# Nanobody substitutions against a Pseudomonas VapC toxin

The target is a VapC family toxin from a type II toxin-antitoxin system of an unclassified Pseudomonas.

Target sequence: MVRSLFDTNILIDHLSGRPLAEQVIHAAHRPMISLITYMEVLVGAGDAKEADTLRHWMGQQFEVVPVSLDIAHEAVLLRQQRRIKLPDAIIWASARLAGAVLVTRNTKDFPETELGVRVQYHL

Starting nanobody, numbered sequentially rather than by an antibody scheme: EVQLVESGGGLVQPGRSLTLSCAASGFISSLQVEGWYRQAPGKQRELVAAIEDDYTNYADSVKGRFTISRDNAKNSIYLQMNSLRPEDTALYYCAALDLLRGGKLYWGQGTQVTVSS

Folding the sequences together gives this model.
């Protein structure tokens, strides 16, 4: 089965109680997130207790993909070729090098016109 | 190396159907995501349909009219195009994404579909 790597917005939607995000995460085979997404979710924590809860949830639900030099090099190319923000380029590069499809929602940050970028739902 | 060969294009009248085929050969064991793109004259190439495991995805303009399918025994994907319209006129490309080789994208050479009276 093809593995899925979720962009940050899917996790944010889930944490906000959106059923479509929960369904998508639950259905995924061995789901992944980038270290960038891990960091972005934690930046949103209001206190240390919430941060601990989020760390446990992400650690149990996802494989967290670290940023290797190979991922960094690919992210630079994606940034240059697609003119996307570097954090999004790292997320996309992480999906590519981890052998996963990038799962996102209707967002300007990832091209919808390429294989390997799955737009799962729209807001 | 991976080779993708499209077939099945042609000239058809509006409202008719066509089936496009794409056969993959070469070192294909790591191809996991495949699809069809099209490029109309004067327009950018666009993803029409994609298939991966249990998921299919379609461009809004073709939902309900086009169906992508995969035959793993023949290493082939198909695009069934029903209710064709003049705006479906384009050069159609098969594409495959090698997830295990850093997301390398392979292309066929294209097959022309022309929908005209």
């Amino acid at each position: 089965m093809v593995r899925s790597l979720f962009d940050t917005n899917i996790l944010i939607d889930h944490l906000s109680g959106r059923p479509l995000a929960e369904q998508v995460i639950h259905a995924a085979h061995r789901p992944m997130i980038s270290l960038i997404t891990y960091m972005e979710v934690l930046v949103g924590a209001g206190d240390a207790k919430e941060a601990d809860t989020l760390r446990h949830w992400m650690g149990q639900q996802f494989e967290v993909v670290p940023v290797s030099l190979d991922i960094a090099h690919e992210a630079v190319l994606l940034r240059q070729q697609r003119r996307i923000k570097l954090p999004d380029a790292i997320i996309w590069a992480s999906a590519r090098l981890a052998g996963a499809v990038l799962v996102t929602r209707n967002t300007k940050d990832f091209p919808e016109t390429e294989l390997g970028v799955r737009v799962q739902y729209h807001l | 190396e991976v080779q993708l060969v499209e077939s099945g294009g042609g000239l058809v009248q509006p409202g008719r159907s066509l089936t496009l085929s794409c056969a993959a050969s070469g070192f294909i064991s790591s191809l996991q995501v495949e699809g069809w793109y099209r490029q109309a004259p004067g327009k950018q190439r666009e993803l029409v349909a994609a298939i991966e495991d249990d998921y299919t995805n379609y461009a809004d303009s073709v939902k309900g009219r086009f169906t992508i399918s995969r035959d793993n025994a023949k290493n082939s994907i198909y695009l069934q195009m029903n209710s064709l319209r003049p705006e479906d006129t384009a050069l159609y490309y098969c594409a495959a994404l090698d997830l295990l080789r850093g997301g390398k994208l392979y292309w066929g050479q294209g097959t022309q579909v022309t929908v005209s009276s």

All structures and binding effects described here are computed, and none has been measured.

## CDR2 and the target's Arg118

Q: What happens when the starting nanobody takes E52Q and Y55T in CDR2?

A: Predicted affinity is much lower. In the starting design, the binder's Glu52 rests against the target's Val101 and forms a salt bridge with its Arg118, which the binder's Tyr55 also lies against. The mutant has no reliable modelled placement. Losing both the negative charge and the aromatic ring beside that arginine is a plausible cause, but their shares cannot be separated.

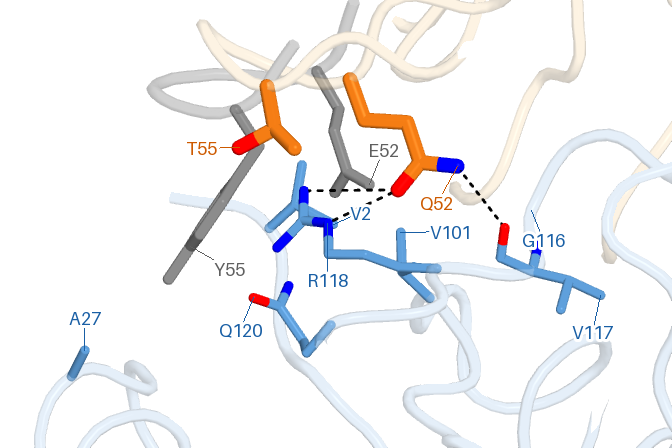
E52Q and Y55T near the target's Val101 and Arg118, with old side chains in gray, new ones in orange and target residues in blue. In every panel, a dashed line is a polar contact in that particular model; a bond that most other predictions lack is treated as absent in the text.

Q: What about E52G and Y55K at the same positions?

A: This mutant also has far lower predicted affinity, so the start remains the working design. The model cannot place it with confidence. Glycine has no side chain to offer the target's Val101 or Arg118, and lysine would bring a positive charge close to that arginine, which may add repulsion.

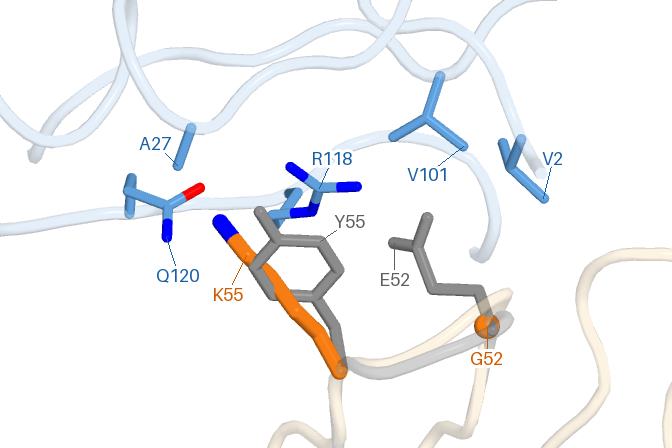
E52G and Y55K laid onto the earlier design's pose, near the target's Val101 and Arg118.

## CDR3, CDR2 and the loop around the target's Leu115

Q: How does L97M in CDR3 fare?

A: Predicted affinity is higher, and the substitution enters the working design. Both leucine and methionine sit against the target's Leu115, so the partner is unchanged. The longer, unbranched methionine may adapt better to this hydrophobic side chain.

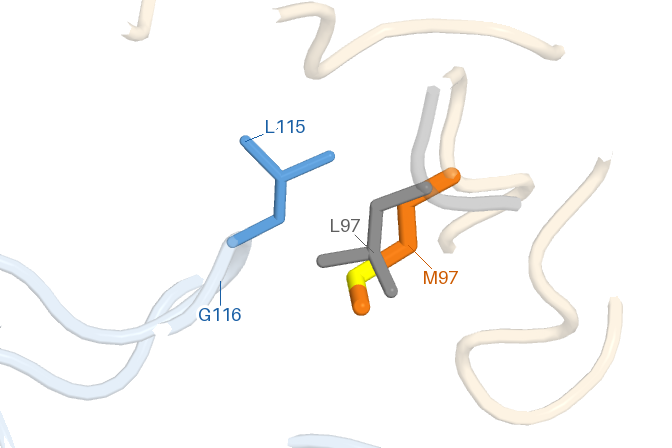
L97M beside the target's Leu115 and Gly116.

Q: Does shortening the CDR2 acid with E52D matter?

A: Predicted affinity stays about level, and the working design keeps Glu52. Aspartate preserves the salt bridge to the target's Arg118 but gives up the contact with its Val101. This suggests that charge counts for more here than length.

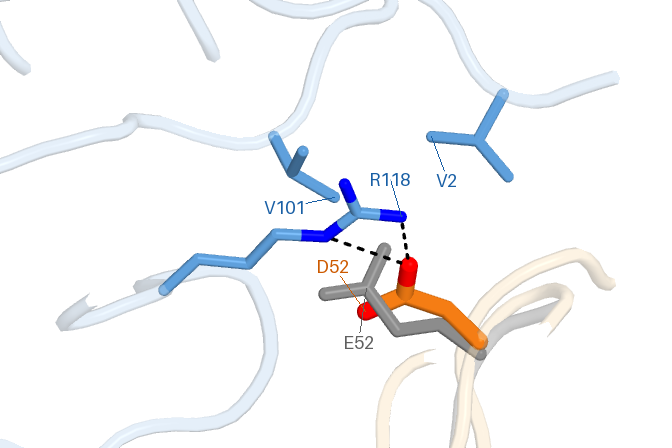
E52D with the target's Val2, Val101 and Arg118.

Q: And if E52D is paired with N57K, also in CDR2?

A: The pair gives much lower predicted affinity and is set aside. The binder's Asn57 only grazes the target's Glu112, and the mutant yields no dependable structure for comparison. Since E52D alone is neutral, adding lysine appears to be the trouble in this particular sequence, though the contacts do not say why.

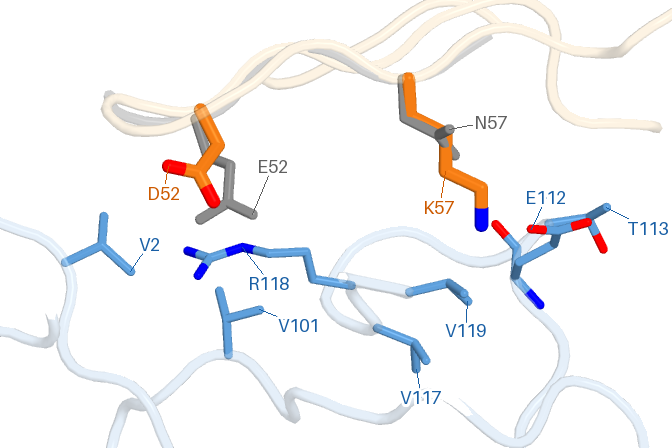
E52D and N57K laid onto the earlier design's pose, near the target's Glu112, Val117 and Arg118.

Q: What comes of combining I28T in CDR1, N57K in CDR2 and L105E in CDR3?

A: Predicted affinity rises, and all three are carried forward. The binder's Lys57, here alongside Glu52, hydrogen bonds to the backbone of the target's Glu112, Glu114 and Val117. A lysine amine suits backbone carbonyl oxygens, so this may contribute, although the mutant isolates no single substitution.

The binder's residue 28 makes no lasting contact in either form. Its residue 105 trades packing against the target's Leu115 for a seemingly awkward spot near the like-charged Glu114. In the framework, Tyr37 shifts its hydrogen bonding from the target's Leu115 backbone toward that of Thr113, and Leu47 loses contact with the target's Glu114 and Leu115.

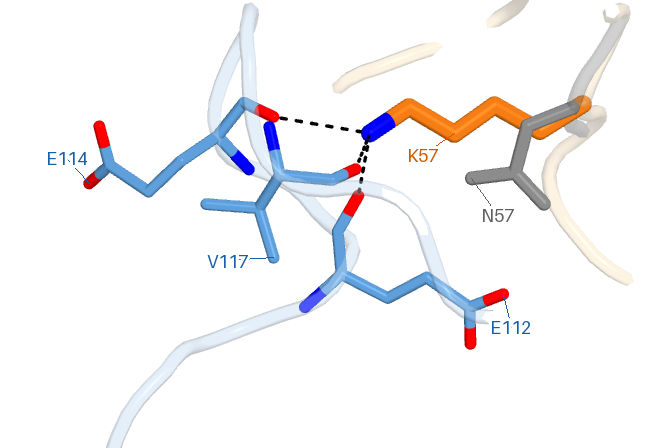
N57K with the target's Glu112, Glu114 and Val117.

Q: How do E52Q in CDR2 and G102R in CDR3 behave together?

A: They lower predicted affinity and are not kept. The binder's Gln52 touches the target's Val2, Val101 and Arg118 but cannot form a salt bridge. Where its Gly102 only skims the target's helical Arg96 and Leu97, arginine lies against that leucine and pairs with the target's Asp70. The binder's Met97 and Leu99 also gain contacts, with the target's Gly116 and Val101 respectively. Losing the charge at position 52 may outweigh all this.

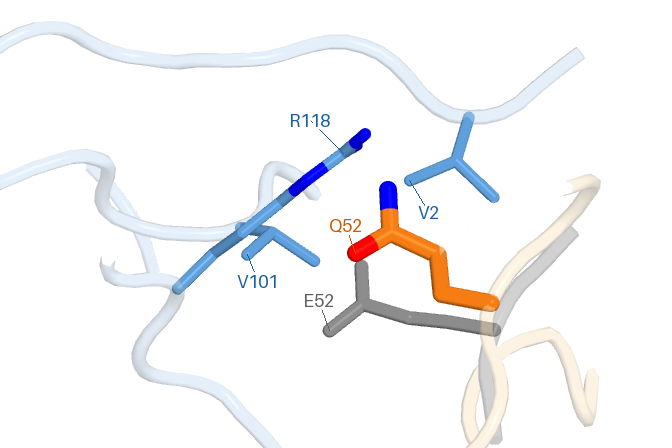
E52Q among the target's Val2, Val101 and Arg118.

Q: What does M97A do in CDR3?

A: Predicted affinity drops steeply, so Met97 stays. Alanine still reaches the target's Leu115, while the binder's Leu99 loses its contact with the target's Val2. A lone methyl group probably covers too little of Leu115, which fits the predicted preference here for methionine and the loss of nearby packing.

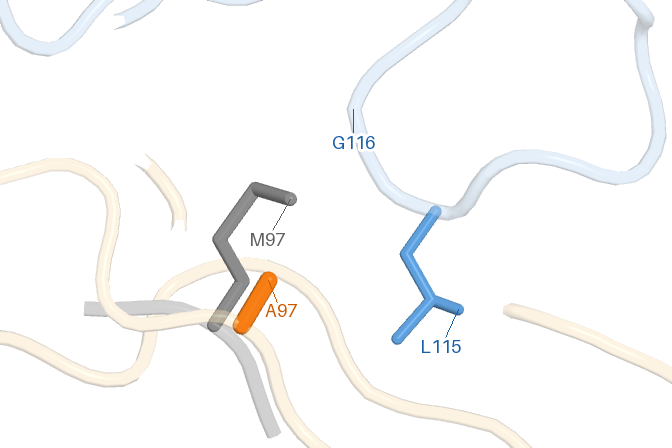
M97A beside the target's Leu115 and Gly116.

## CDR1 and its neighbours around the target's Leu115

Q: What is the effect of E34M in CDR1?

A: There is little change in predicted affinity, and Glu34 is retained. Either side chain only brushes the target's Leu115, so the added hydrophobic character seems to find little to work with.

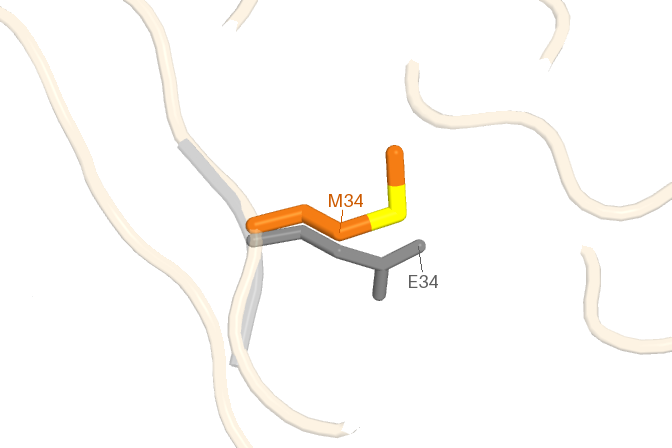
E34M, with no target residue close enough to be drawn.

Q: What follows from A50K together with E52D in CDR2?

A: The mutant has higher predicted affinity and becomes the working design. The binder's Ala50 hardly reaches the target's Leu115, whereas Lys50 lies against it and hydrogen bonds to the backbone of the target's Glu112, Glu114 and Val117. The binder's Lys57 gives up those same bonds and forms a salt bridge with Glu112, while Asp52 keeps the bridge to the target's Arg118 but leaves its Val101.

In CDR3, Met97 adds contact with the target's Gly116, and Glu105 with its Leu115. As E52D alone is neutral in an earlier background, Lys50 is a plausible contributor, but the substitutions may depend on each other.

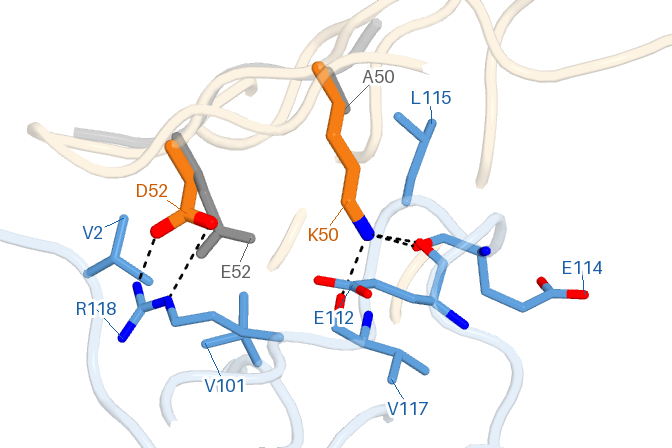
A50K and E52D with the target's Glu112, Glu114, Leu115, Val117 and Arg118.

Q: How does the design respond to E34R and G35F in CDR1, plus L99T in CDR3?

A: Predicted affinity is far lower, and none is adopted. The binder's Glu34 and Gly35 are at the fringe of the target's Leu115, and its Leu99 meets the target's Val2 and Gly99. No trustworthy arrangement emerges for the mutant. A ring in place of glycine could crowd the fold and threonine offers less hydrophobic surface, but the charge reversal could matter too.

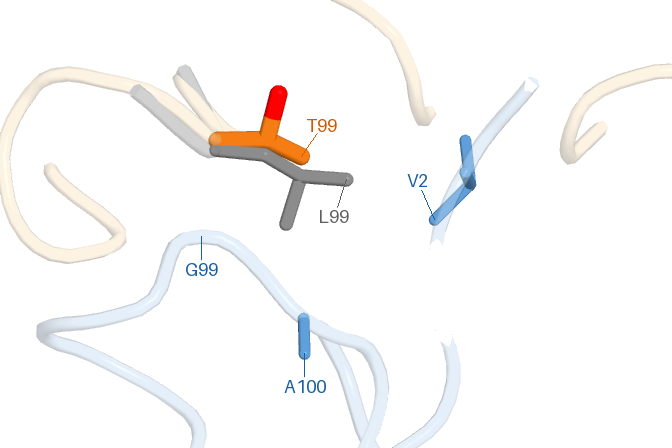
L99T near the target's Val2, Gly99 and Ala100.

Q: What about V33Y in CDR1 with K50Y and D53M in CDR2?

A: A large fall in predicted affinity leaves the working design as it is. The binder's Val33 and Lys50 both contact the target's Leu115, and its Asp53 sits against the target's Met1 and Val2, hydrogen bonding to the latter's backbone. The mutant's placement is uncertain. The tyrosines may be too bulky, and the backbone bonds made by lysine and aspartate are probably lost.

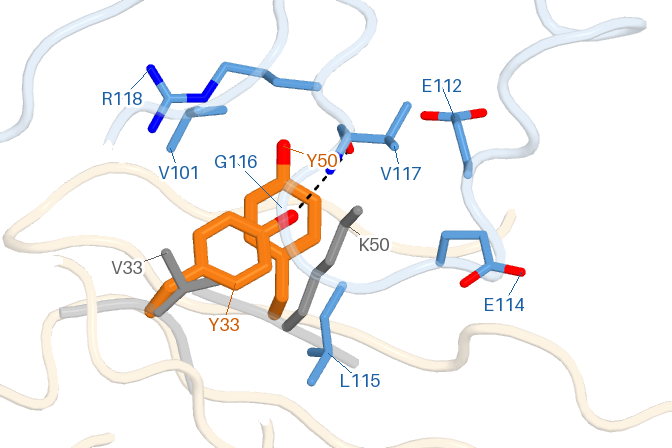
V33Y and K50Y near the target's Glu112, Glu114, Leu115 and Val117.

Q: What happens with K50A and D52V in CDR2?

A: Predicted affinity is much lower, so Lys50 and Asp52 remain. The binder's Ala50 scarcely meets the target's Leu115, and its Glu105 loses that contact. Lys57 of the binder resumes the backbone hydrogen bonds at the expense of its salt bridge to the target's Glu112. Valine makes only glancing contact with the target's Val101, Leu115 and Arg118. The loss exceeds the earlier gain from A50K and E52D, suggesting that the missing acid carries a cost of its own.

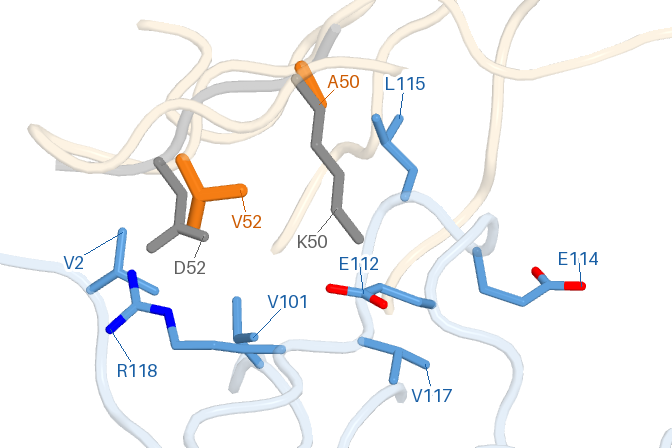
K50A and D52V with the target's Val101, Glu112, Leu115 and Arg118.

## The target's N-terminus and charged loop residues

Q: How do D53V in CDR2 and M97H in CDR3 fare?

A: They bring predicted affinity sharply lower and are dropped. Valine cannot reproduce the side-chain hydrogen bonding of Asp53, which engages the target's Val2 backbone. Histidine is stiffer and more polar than the methionine lying against the target's Leu115 and Gly116. Either could be responsible, and the modelled complex is too uncertain to decide.

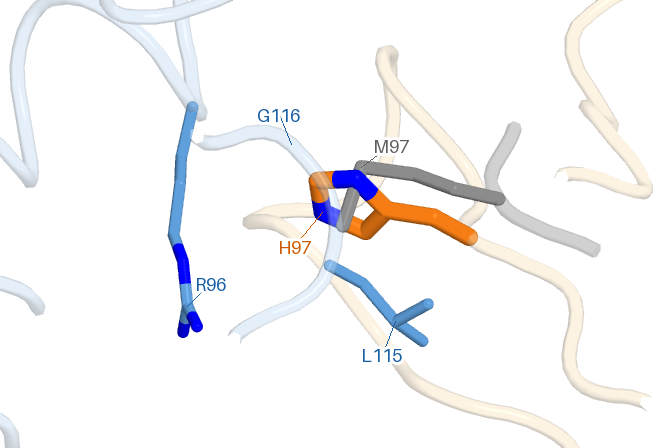
M97H near the target's Arg96, Leu115 and Gly116.

Q: Does Q32M in CDR1 make a difference?

A: Predicted affinity is essentially unchanged, and the working design keeps Gln32. Glutamine rests against the target's Val2, whereas methionine finds no stable partner. The binder's Leu31 takes up contact with Val2 and its Leu99 with the target's Ala100, which may compensate.

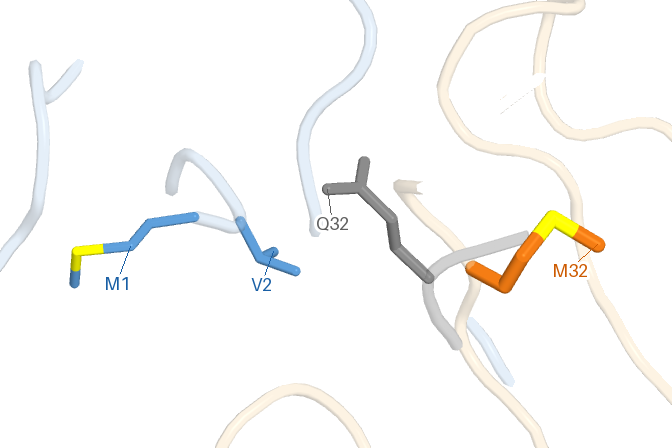
Q32M beside the target's Met1 and Val2.

Q: What results from D52E in CDR2 with E105K in CDR3?

A: Predicted affinity is far lower, and neither is kept. The binder's Asp52 pairs with the target's Arg118, and its Glu105 touches the target's Leu115 close to Glu114. On charge alone, glutamate should preserve the bridge and lysine should relieve a repulsion. With no reliable structure for the mutant, the contacts leave the result unexplained.

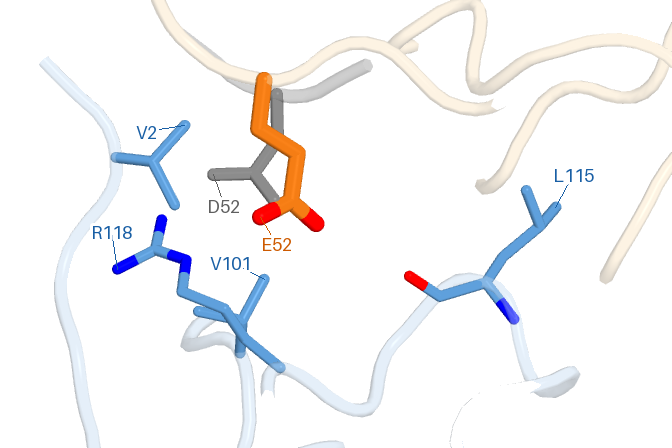
D52E laid onto the earlier design's pose, near the target's Val101, Leu115 and Arg118.

## The interface as a whole

The best design overall carries I28T, A50K, E52D, N57K, L97M and L105E. Its predicted affinity is much higher than that of the start, and its interface is modelled with confidence.

Its sequence is: EVQLVESGGGLVQPGRSLTLSCAASGFTSSLQVEGWYRQAPGKQRELVAKIDDDYTKYADSVKGRFTISRDNAKNSIYLQMNSLRPEDTALYYCAAMDLLRGGKEYWGQGTQVTVSS

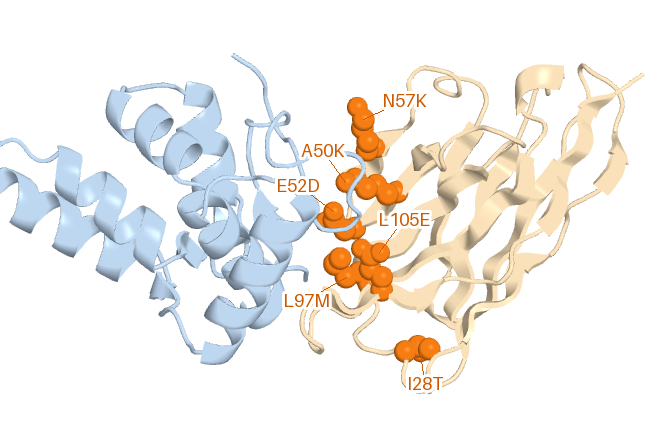
The whole final complex, with the target in pale blue, the binder in pale orange and side chains that differ from the start as orange spheres.

The predictions favor a binder that surrounds the target's Leu115, using Val33, Tyr37, the stem of Lys50 and a long, flexible hydrophobic residue such as Met97. They also favor polar groups that meet exposed backbone: Lys50 at the target's Glu112, Glu114 and Val117, Tyr37 at its Thr113, and Tyr55 at its Val119. An acid at binder position 52 pairs with the target's Arg118, with the Tyr55 ring alongside, and Lys57 pairs with the target's Glu112. The binder's Gln32, Asp53 and Leu99 cover the target's N-terminal Val2.

The predictions disfavor removing the charge at binder position 52 or shrinking position 97 to alanine. Combinations that put aromatic rings at 33, 35 or 50, or replace Tyr55, Asp53 or Leu99, also fare poorly, although no single substitution can be blamed. Charged residues at 50, 52, 57 and 105 are best judged together, since the same substitution can accompany higher predicted affinity in one setting and much lower in another.